The target is an MmcQ/YjbR family DNA-binding protein from Propionibacteriales. Its site is a set of strands bordered by loops and a helical segment, rich in aromatic side chains and dotted with charged ones.

Target sequence: MSDSAPSTTELIMDLLARVRRICHSLPEVTERGDDTIAFSVHGRGFAVFWPDWFSDPRPSVWCKAPPGVQEELIEADPERFFRPAWHSRFGWIGVRLEPPPAPDDWSELTAMLETAYRLVAPKKLTRQPPPRE

Starting minibinder, 69 residues: PNWADNPDDIDIDFLLDLIDNNPSKEIRELAGETFYLIIPGGDDPEYKEEILEKYKKLRELLEKQEAQQ

All structures and binding outcomes here are computed predictions, and none comes from an experiment. Each variant is built on, and compared with, the best design so far, called the template.

## Variant 1: Asp20Ser

Q: Asp20, in the binder's first helix, hydrogen-bonds to the target's loop at Asp35 and Thr36, despite sharing Asp35's charge. Is Asp20Ser predicted to bind more strongly than the template, or more weakly?

A: More weakly, so the template stays. The variant has no reliable bound position. Serine may be too short to reach the loop, though that is only an inference.

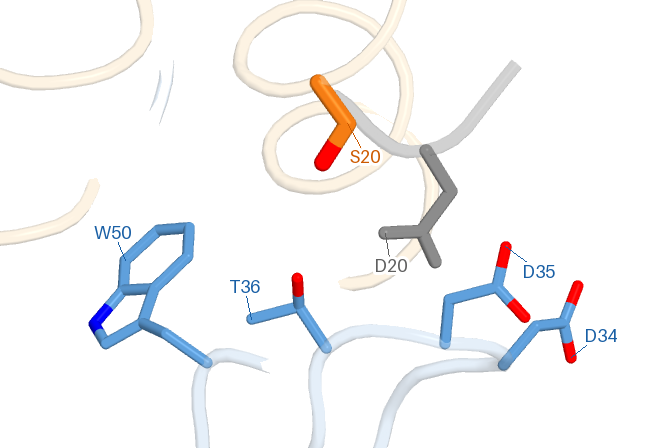
Asp20Ser, with the old side chain gray, the new one orange, and target Asp34, Asp35, Thr36 and Trp50 blue. The close-ups each come from a single predicted structure, whose polar contacts are dashed; the text follows the consensus of the predictions, so the two can differ.

## Variant 2: Ile12Gln

Q: Binder Ile12, also in the first helix, rests against target Arg32. How would Ile12Gln change predicted engagement?

A: It leaves engagement about the same and is not kept. Glutamine still meets Arg32, suggesting that this contact does not require a hydrophobic residue. Elsewhere, binder Phe35 and Leu37 lose touch with target Trp50 and His87, respectively.

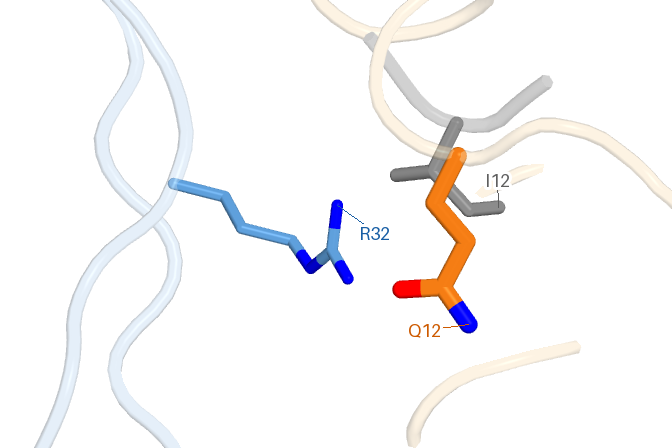
Ile12Gln beside target Arg32.

## Variant 3: Arg28Trp

Q: Arg28, in the binder's second helix, lies against target Phe54. Is Arg28Trp harmful or helpful to modelled binding?

A: Harmful, apparently, and arginine stays. The binder can no longer be placed with confidence. A rigid double ring may be a poor substitute for a flexible, positive side chain that can lie across an aromatic face.

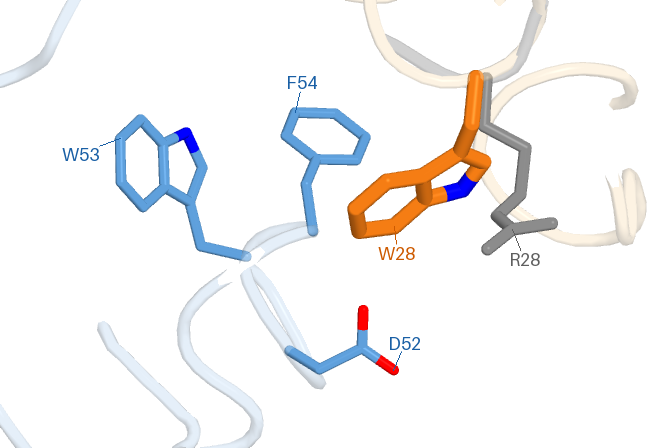
Arg28Trp laid onto the template's pose, near target Asp52, Trp53 and Phe54.

## Variant 4: Asp20Lys

Q: Asp20Lys reverses the charge of the binder residue bonded to target Asp35 and Thr36. Which tag fits its prediction: better, worse or tie?

A: Tie, so aspartate remains. Lysine only grazes those residues and others nearby. Binder Asp13 loses its salt bridge to target Arg32, while binder Ile10 gains a backbone hydrogen bond there. Relief of charge repulsion and the new contacts may offset the lost bonds.

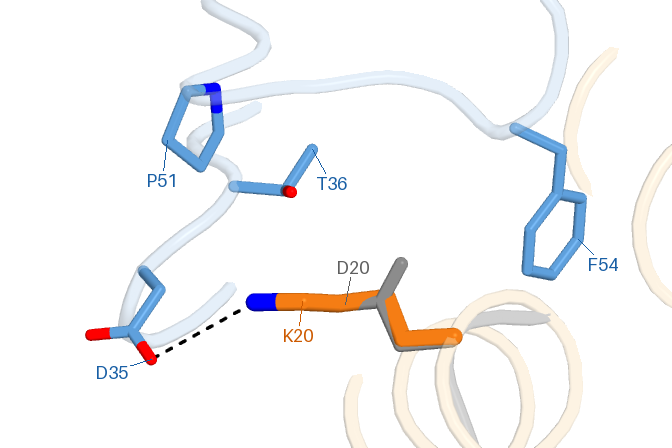
Asp20Lys with the old binder laid onto the new pose, near target Asp35, Thr36, Pro51 and Phe54.

## Variant 5: Phe35Val

Q: Phe35, in the binder's second helix, covers target Ala38, Val48 and Trp50. Is Phe35Val a gain or a loss for predicted binding?

A: Seemingly a loss, and it is dropped. No dependable arrangement of the complex emerges. Valine is hydrophobic too, but probably too small to cover this patch, and it is less suited to a helix.

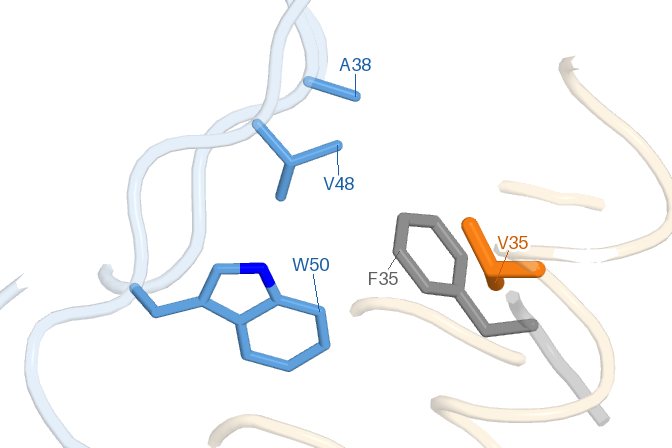
Phe35Val facing target Ala38, Val48 and Trp50.

## Variant 6: Arg28Leu

Q: Arg28Leu replaces the binder arginine that touches target Phe54. Is computed binding enhanced?

A: No, diminished, and the template is unchanged. The variant's placement is uncertain. Since both leucine and tryptophan fare worse, hydrophobicity alone seems insufficient here, and arginine's charge or reach may matter.

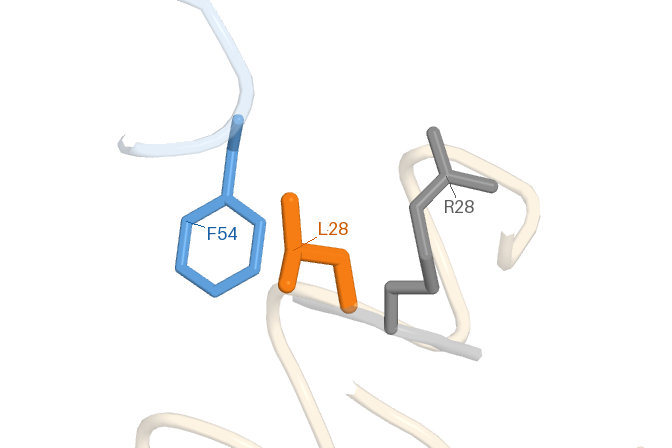
Arg28Leu laid onto the template's pose, beside target Phe54.

## Variant 7: Glu50Arg

Q: Glu50, in the binder's third helix, forms a salt bridge with target Arg89 and a hydrogen bond with His87. Which better describes Glu50Arg: a stronger predicted binder, or a weaker one?

A: A weaker one, so glutamate stays. There is no trustworthy pose to inspect, but the mutation likely turns attraction to Arg89 into repulsion.

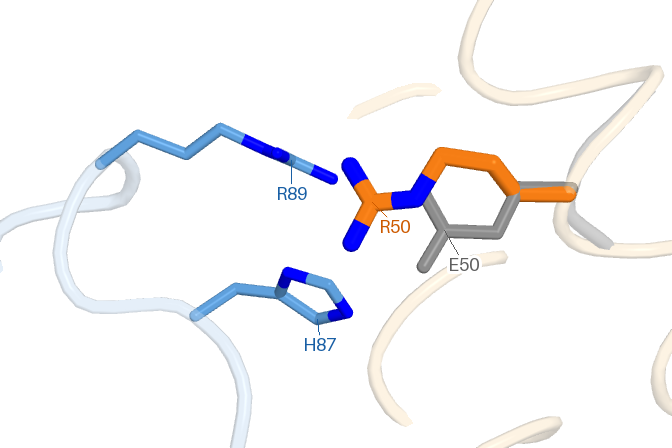
Glu50Arg laid onto the template's pose, near target His87 and Arg89.

## Variant 8: Pro40Asn

Q: Pro40, in the binder's second helix, sits against target Phe90 and Trp92. How would Pro40Asn change modelled engagement?

A: It strengthens predicted engagement and becomes the template. Asparagine keeps both contacts and hydrogen-bonds to Trp92, while binder Ile39 gains a backbone-to-backbone hydrogen bond with target Gly45. Removing proline's ring may let the backbone adjust. These gains apparently outweigh lost contacts with target Trp50 and His87 and a lost hydrogen bond from binder Glu33 to target Trp86.

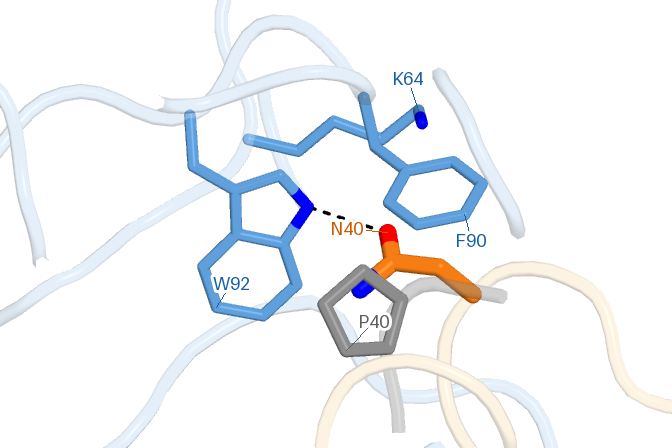
Pro40Asn among target Lys64, Phe90 and Trp92.

## Variant 9: Phe35His

Q: In the new template, binder Phe35 contacts target Ala38 and Val48. Is Phe35His expected to be harmful or helpful?

A: Very harmful, apparently, and it is discarded. The variant finds no convincing position on the target. Histidine keeps a ring but is smaller and more polar. Together with the valine result, this suggests that the patch needs both bulk and hydrophobicity.

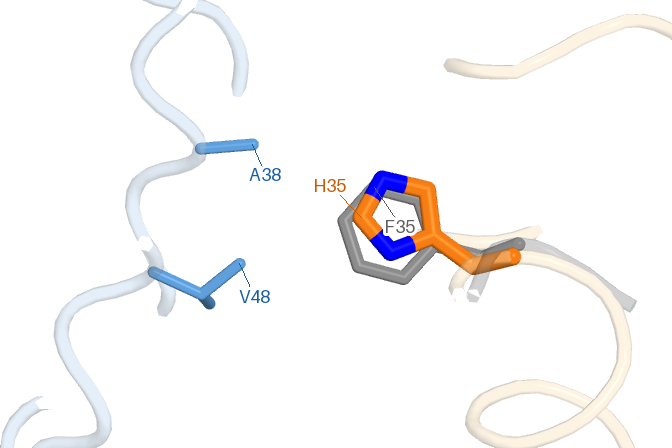
Phe35His facing target Ala38 and Val48.

## Variant 10: Asp43Gln

Q: Asp43 lies in a binder loop and makes no lasting contact with the target. Is the prediction for Asp43Gln better, worse or a tie?

A: Worse, so it is not carried forward. Glutamine gains a hydrogen bond to target Arg44, and binder Lys25 now meets target Phe54. These added contacts do not explain the decline.

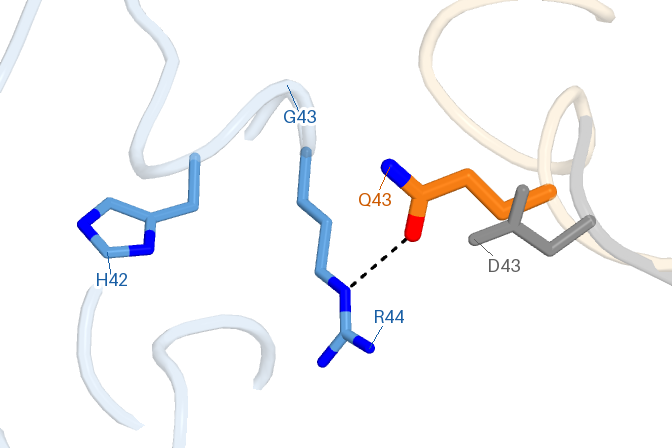
Asp43Gln near target His42, Gly43 and Arg44.

## Variant 11: Glu33Met

Q: Glu33, in the binder's second helix, leans on target Trp86. Would you call Glu33Met a gain or a loss for computed binding?

A: Seemingly a loss, and glutamate is retained. Methionine touches the same tryptophan, so the contacts offer no explanation. Glutamate's charge or polarity may contribute something beyond packing.

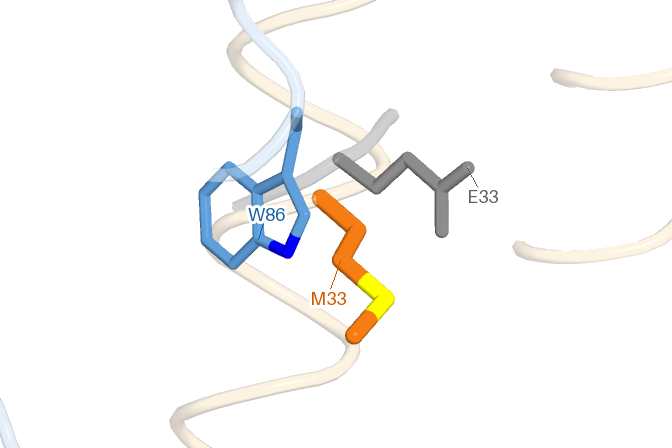
Glu33Met beside target Trp86.

## Variant 12: Asp43Ala

Q: Asp43Ala trims the binder's loop aspartate, which has no steady partner on the target. Is predicted binding enhanced?

A: No, essentially unaltered, and the template stands. Alanine also lacks a steady partner, although binder Asp13 gains a hydrogen bond to the backbone of target Gly33. The charge at position 43 seems dispensable, so its removal is unlikely to explain the glutamine result.

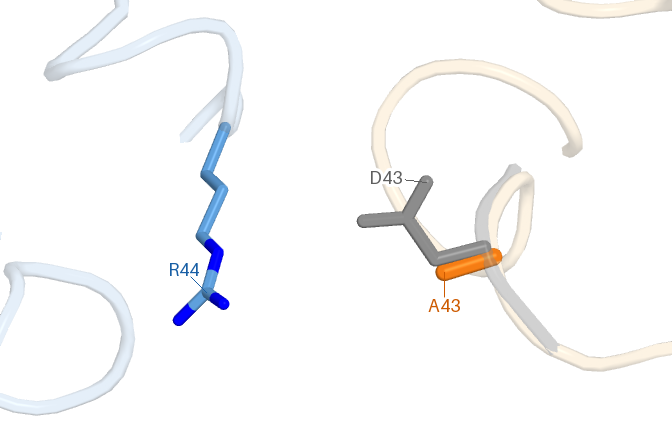
Asp43Ala with target Arg44.

## Variant 13: Leu37Gln

Q: Leu37, in the binder's second helix, presses against target Phe90. Does Leu37Gln make a stronger or a weaker binder in the prediction?

A: A weaker one, so leucine stays. Glutamine scarcely brushes Phe90, and the backbone bond between binder Ile39 and target Gly45 disappears. Leucine's nonpolar contact may help hold this end of the helix in place.

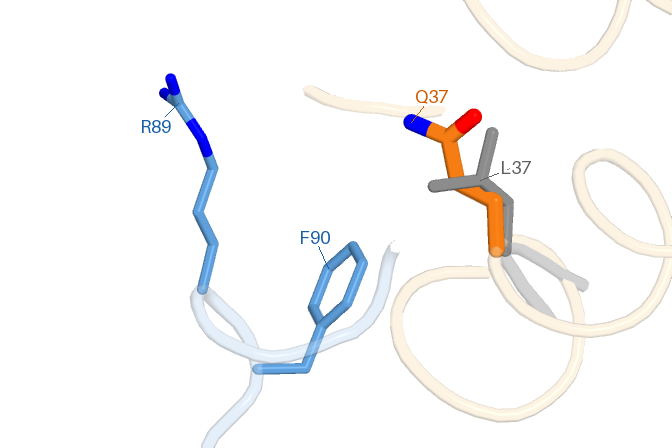
Leu37Gln near target Arg89 and Phe90.

## Variant 14: Tyr36Ala

Q: Tyr36, in the binder's second helix, nestles among target Trp86, Phe90 and Trp92. How would Tyr36Ala change engagement?

A: It strengthens predicted engagement and joins Pro40Asn in the template. Alanine contacts target Trp86 and His87. Binder Glu29 leaves target Phe54 to lie against Trp86 and hydrogen-bond with it. In the first helix, Asp13 gains a bond to the backbone of target Gly33, while Asp20 loses its bond to target Asp35. A plausible reading is that tyrosine crowds the aromatic cluster, and a small, helix-friendly residue lets the surfaces settle together.

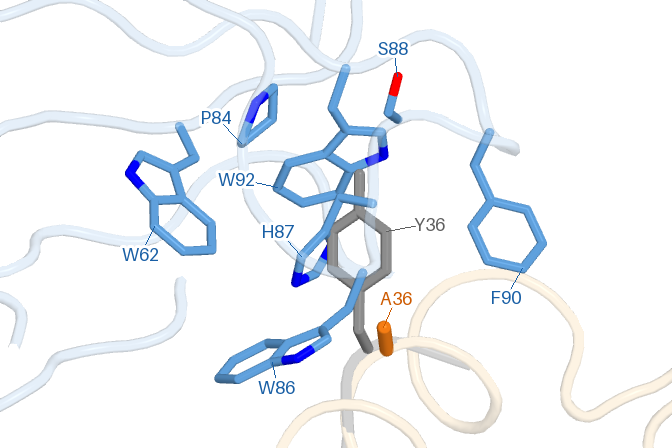
Tyr36Ala amid target residues including Trp62, Trp86, His87, Phe90 and Trp92.

## Variant 15: Asn40Gly

Q: Binder Asn40 now hydrogen-bonds to target His87 and Trp92 and touches Phe90 and Trp92. Is Asn40Gly harmful or helpful to predicted binding?

A: Harmful, apparently, so asparagine remains. Glycine makes only faint contact with Phe90 and Trp92, and binder Glu29 slips from target Trp86 back to Phe54. Losing the amide's hydrogen bonds is a likely cause, and glycine may also loosen the helix.

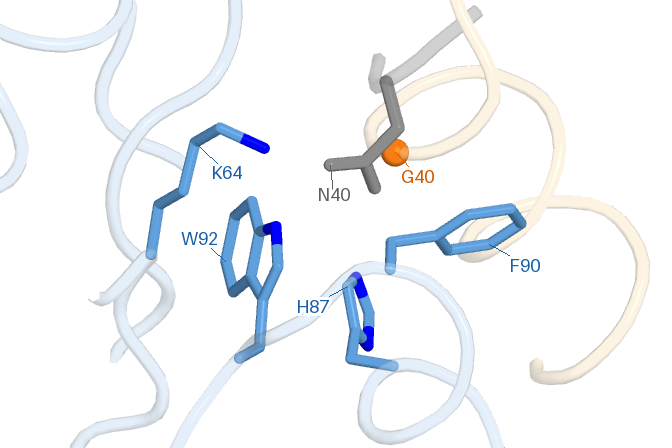
Asn40Gly near target Lys64, His87, Phe90 and Trp92.

## Variant 16: Ile39His

Q: Ile39, in the binder's second helix, touches target Gly45, His87 and Trp92 and shares a backbone hydrogen bond with Gly45. Which tag fits the prediction for Ile39His: better, worse or tie?

A: Better, and the mutation is kept. Histidine preserves the Gly45 bond, fits against target Ala38, Gly45 and Trp92, and hydrogen-bonds to Ser40, His87 and the backbone of Phe39. Binder Asn40 trades its His87 bond for one with target Lys64 and loses its packing against Trp92. Histidine's ring probably suits this pocket because it fills space while satisfying polar groups that isoleucine's side chain cannot.

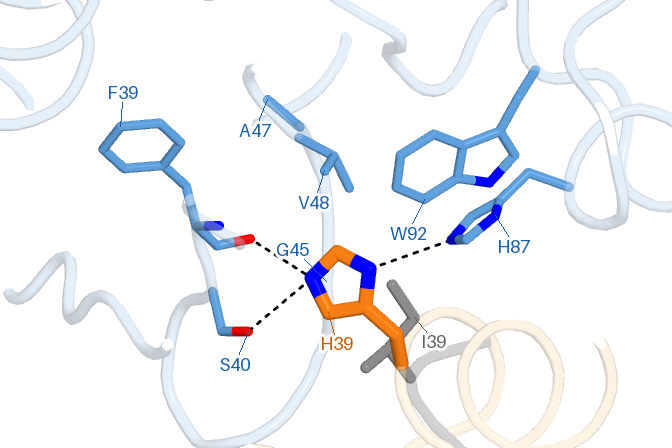
Ile39His among target residues including Phe39, Ser40, Gly45, His87 and Trp92.

## The resulting design

The best design combines Tyr36Ala, Ile39His and Pro40Asn. It is predicted to be a far better binder than the starting design, and its interface is modelled with confidence.

Final sequence: PNWADNPDDIDIDFLLDLIDNNPSKEIRELAGETFALIHNGGDDPEYKEEILEKYKKLRELLEKQEAQQ

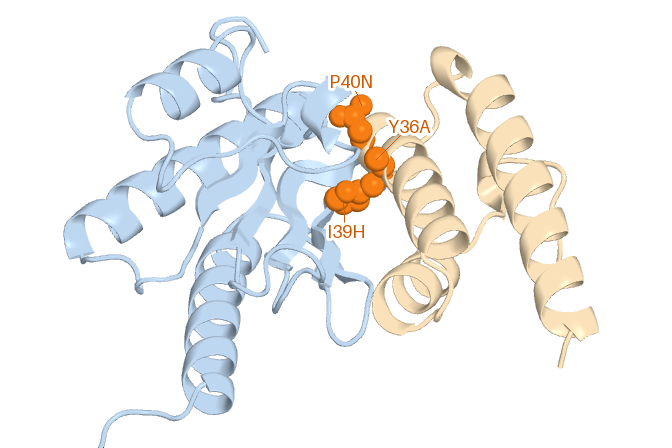
The whole final complex, with the target pale blue, the binder pale orange and the side chains that differ from the start as orange spheres.

## What this target wants

The predictions favor an interface centered on the binder's second helix. Position 35 does best with a large hydrophobic ring over target Ala38 and Val48, whereas position 36 benefits from a small side chain beside Trp86 and His87. Positions 39 and 40 reward residues that both pack and hydrogen-bond: histidine toward target Ser40 and His87, and asparagine toward Lys64 and Trp92.

Around this center, the predictions favor keeping binder Arg28 against target Phe54, Glu33 against Trp86 and Glu50 paired with Arg89. Binder Leu37 is preferred to glutamine, although it has no steady target contact in the final complex. The first helix meets target Arg32 and the loop after it, tolerating glutamine at position 12 and lysine at 20 without gain.

The mutations to avoid, by these predictions, are those that make binder position 35 smaller or more polar, put hydrophobic residues in place of Arg28 or Glu33, or reverse the charge at 50. Serine at 20, glycine at 40 and glutamine at 43 also fare worse, the last despite adding a hydrogen bond.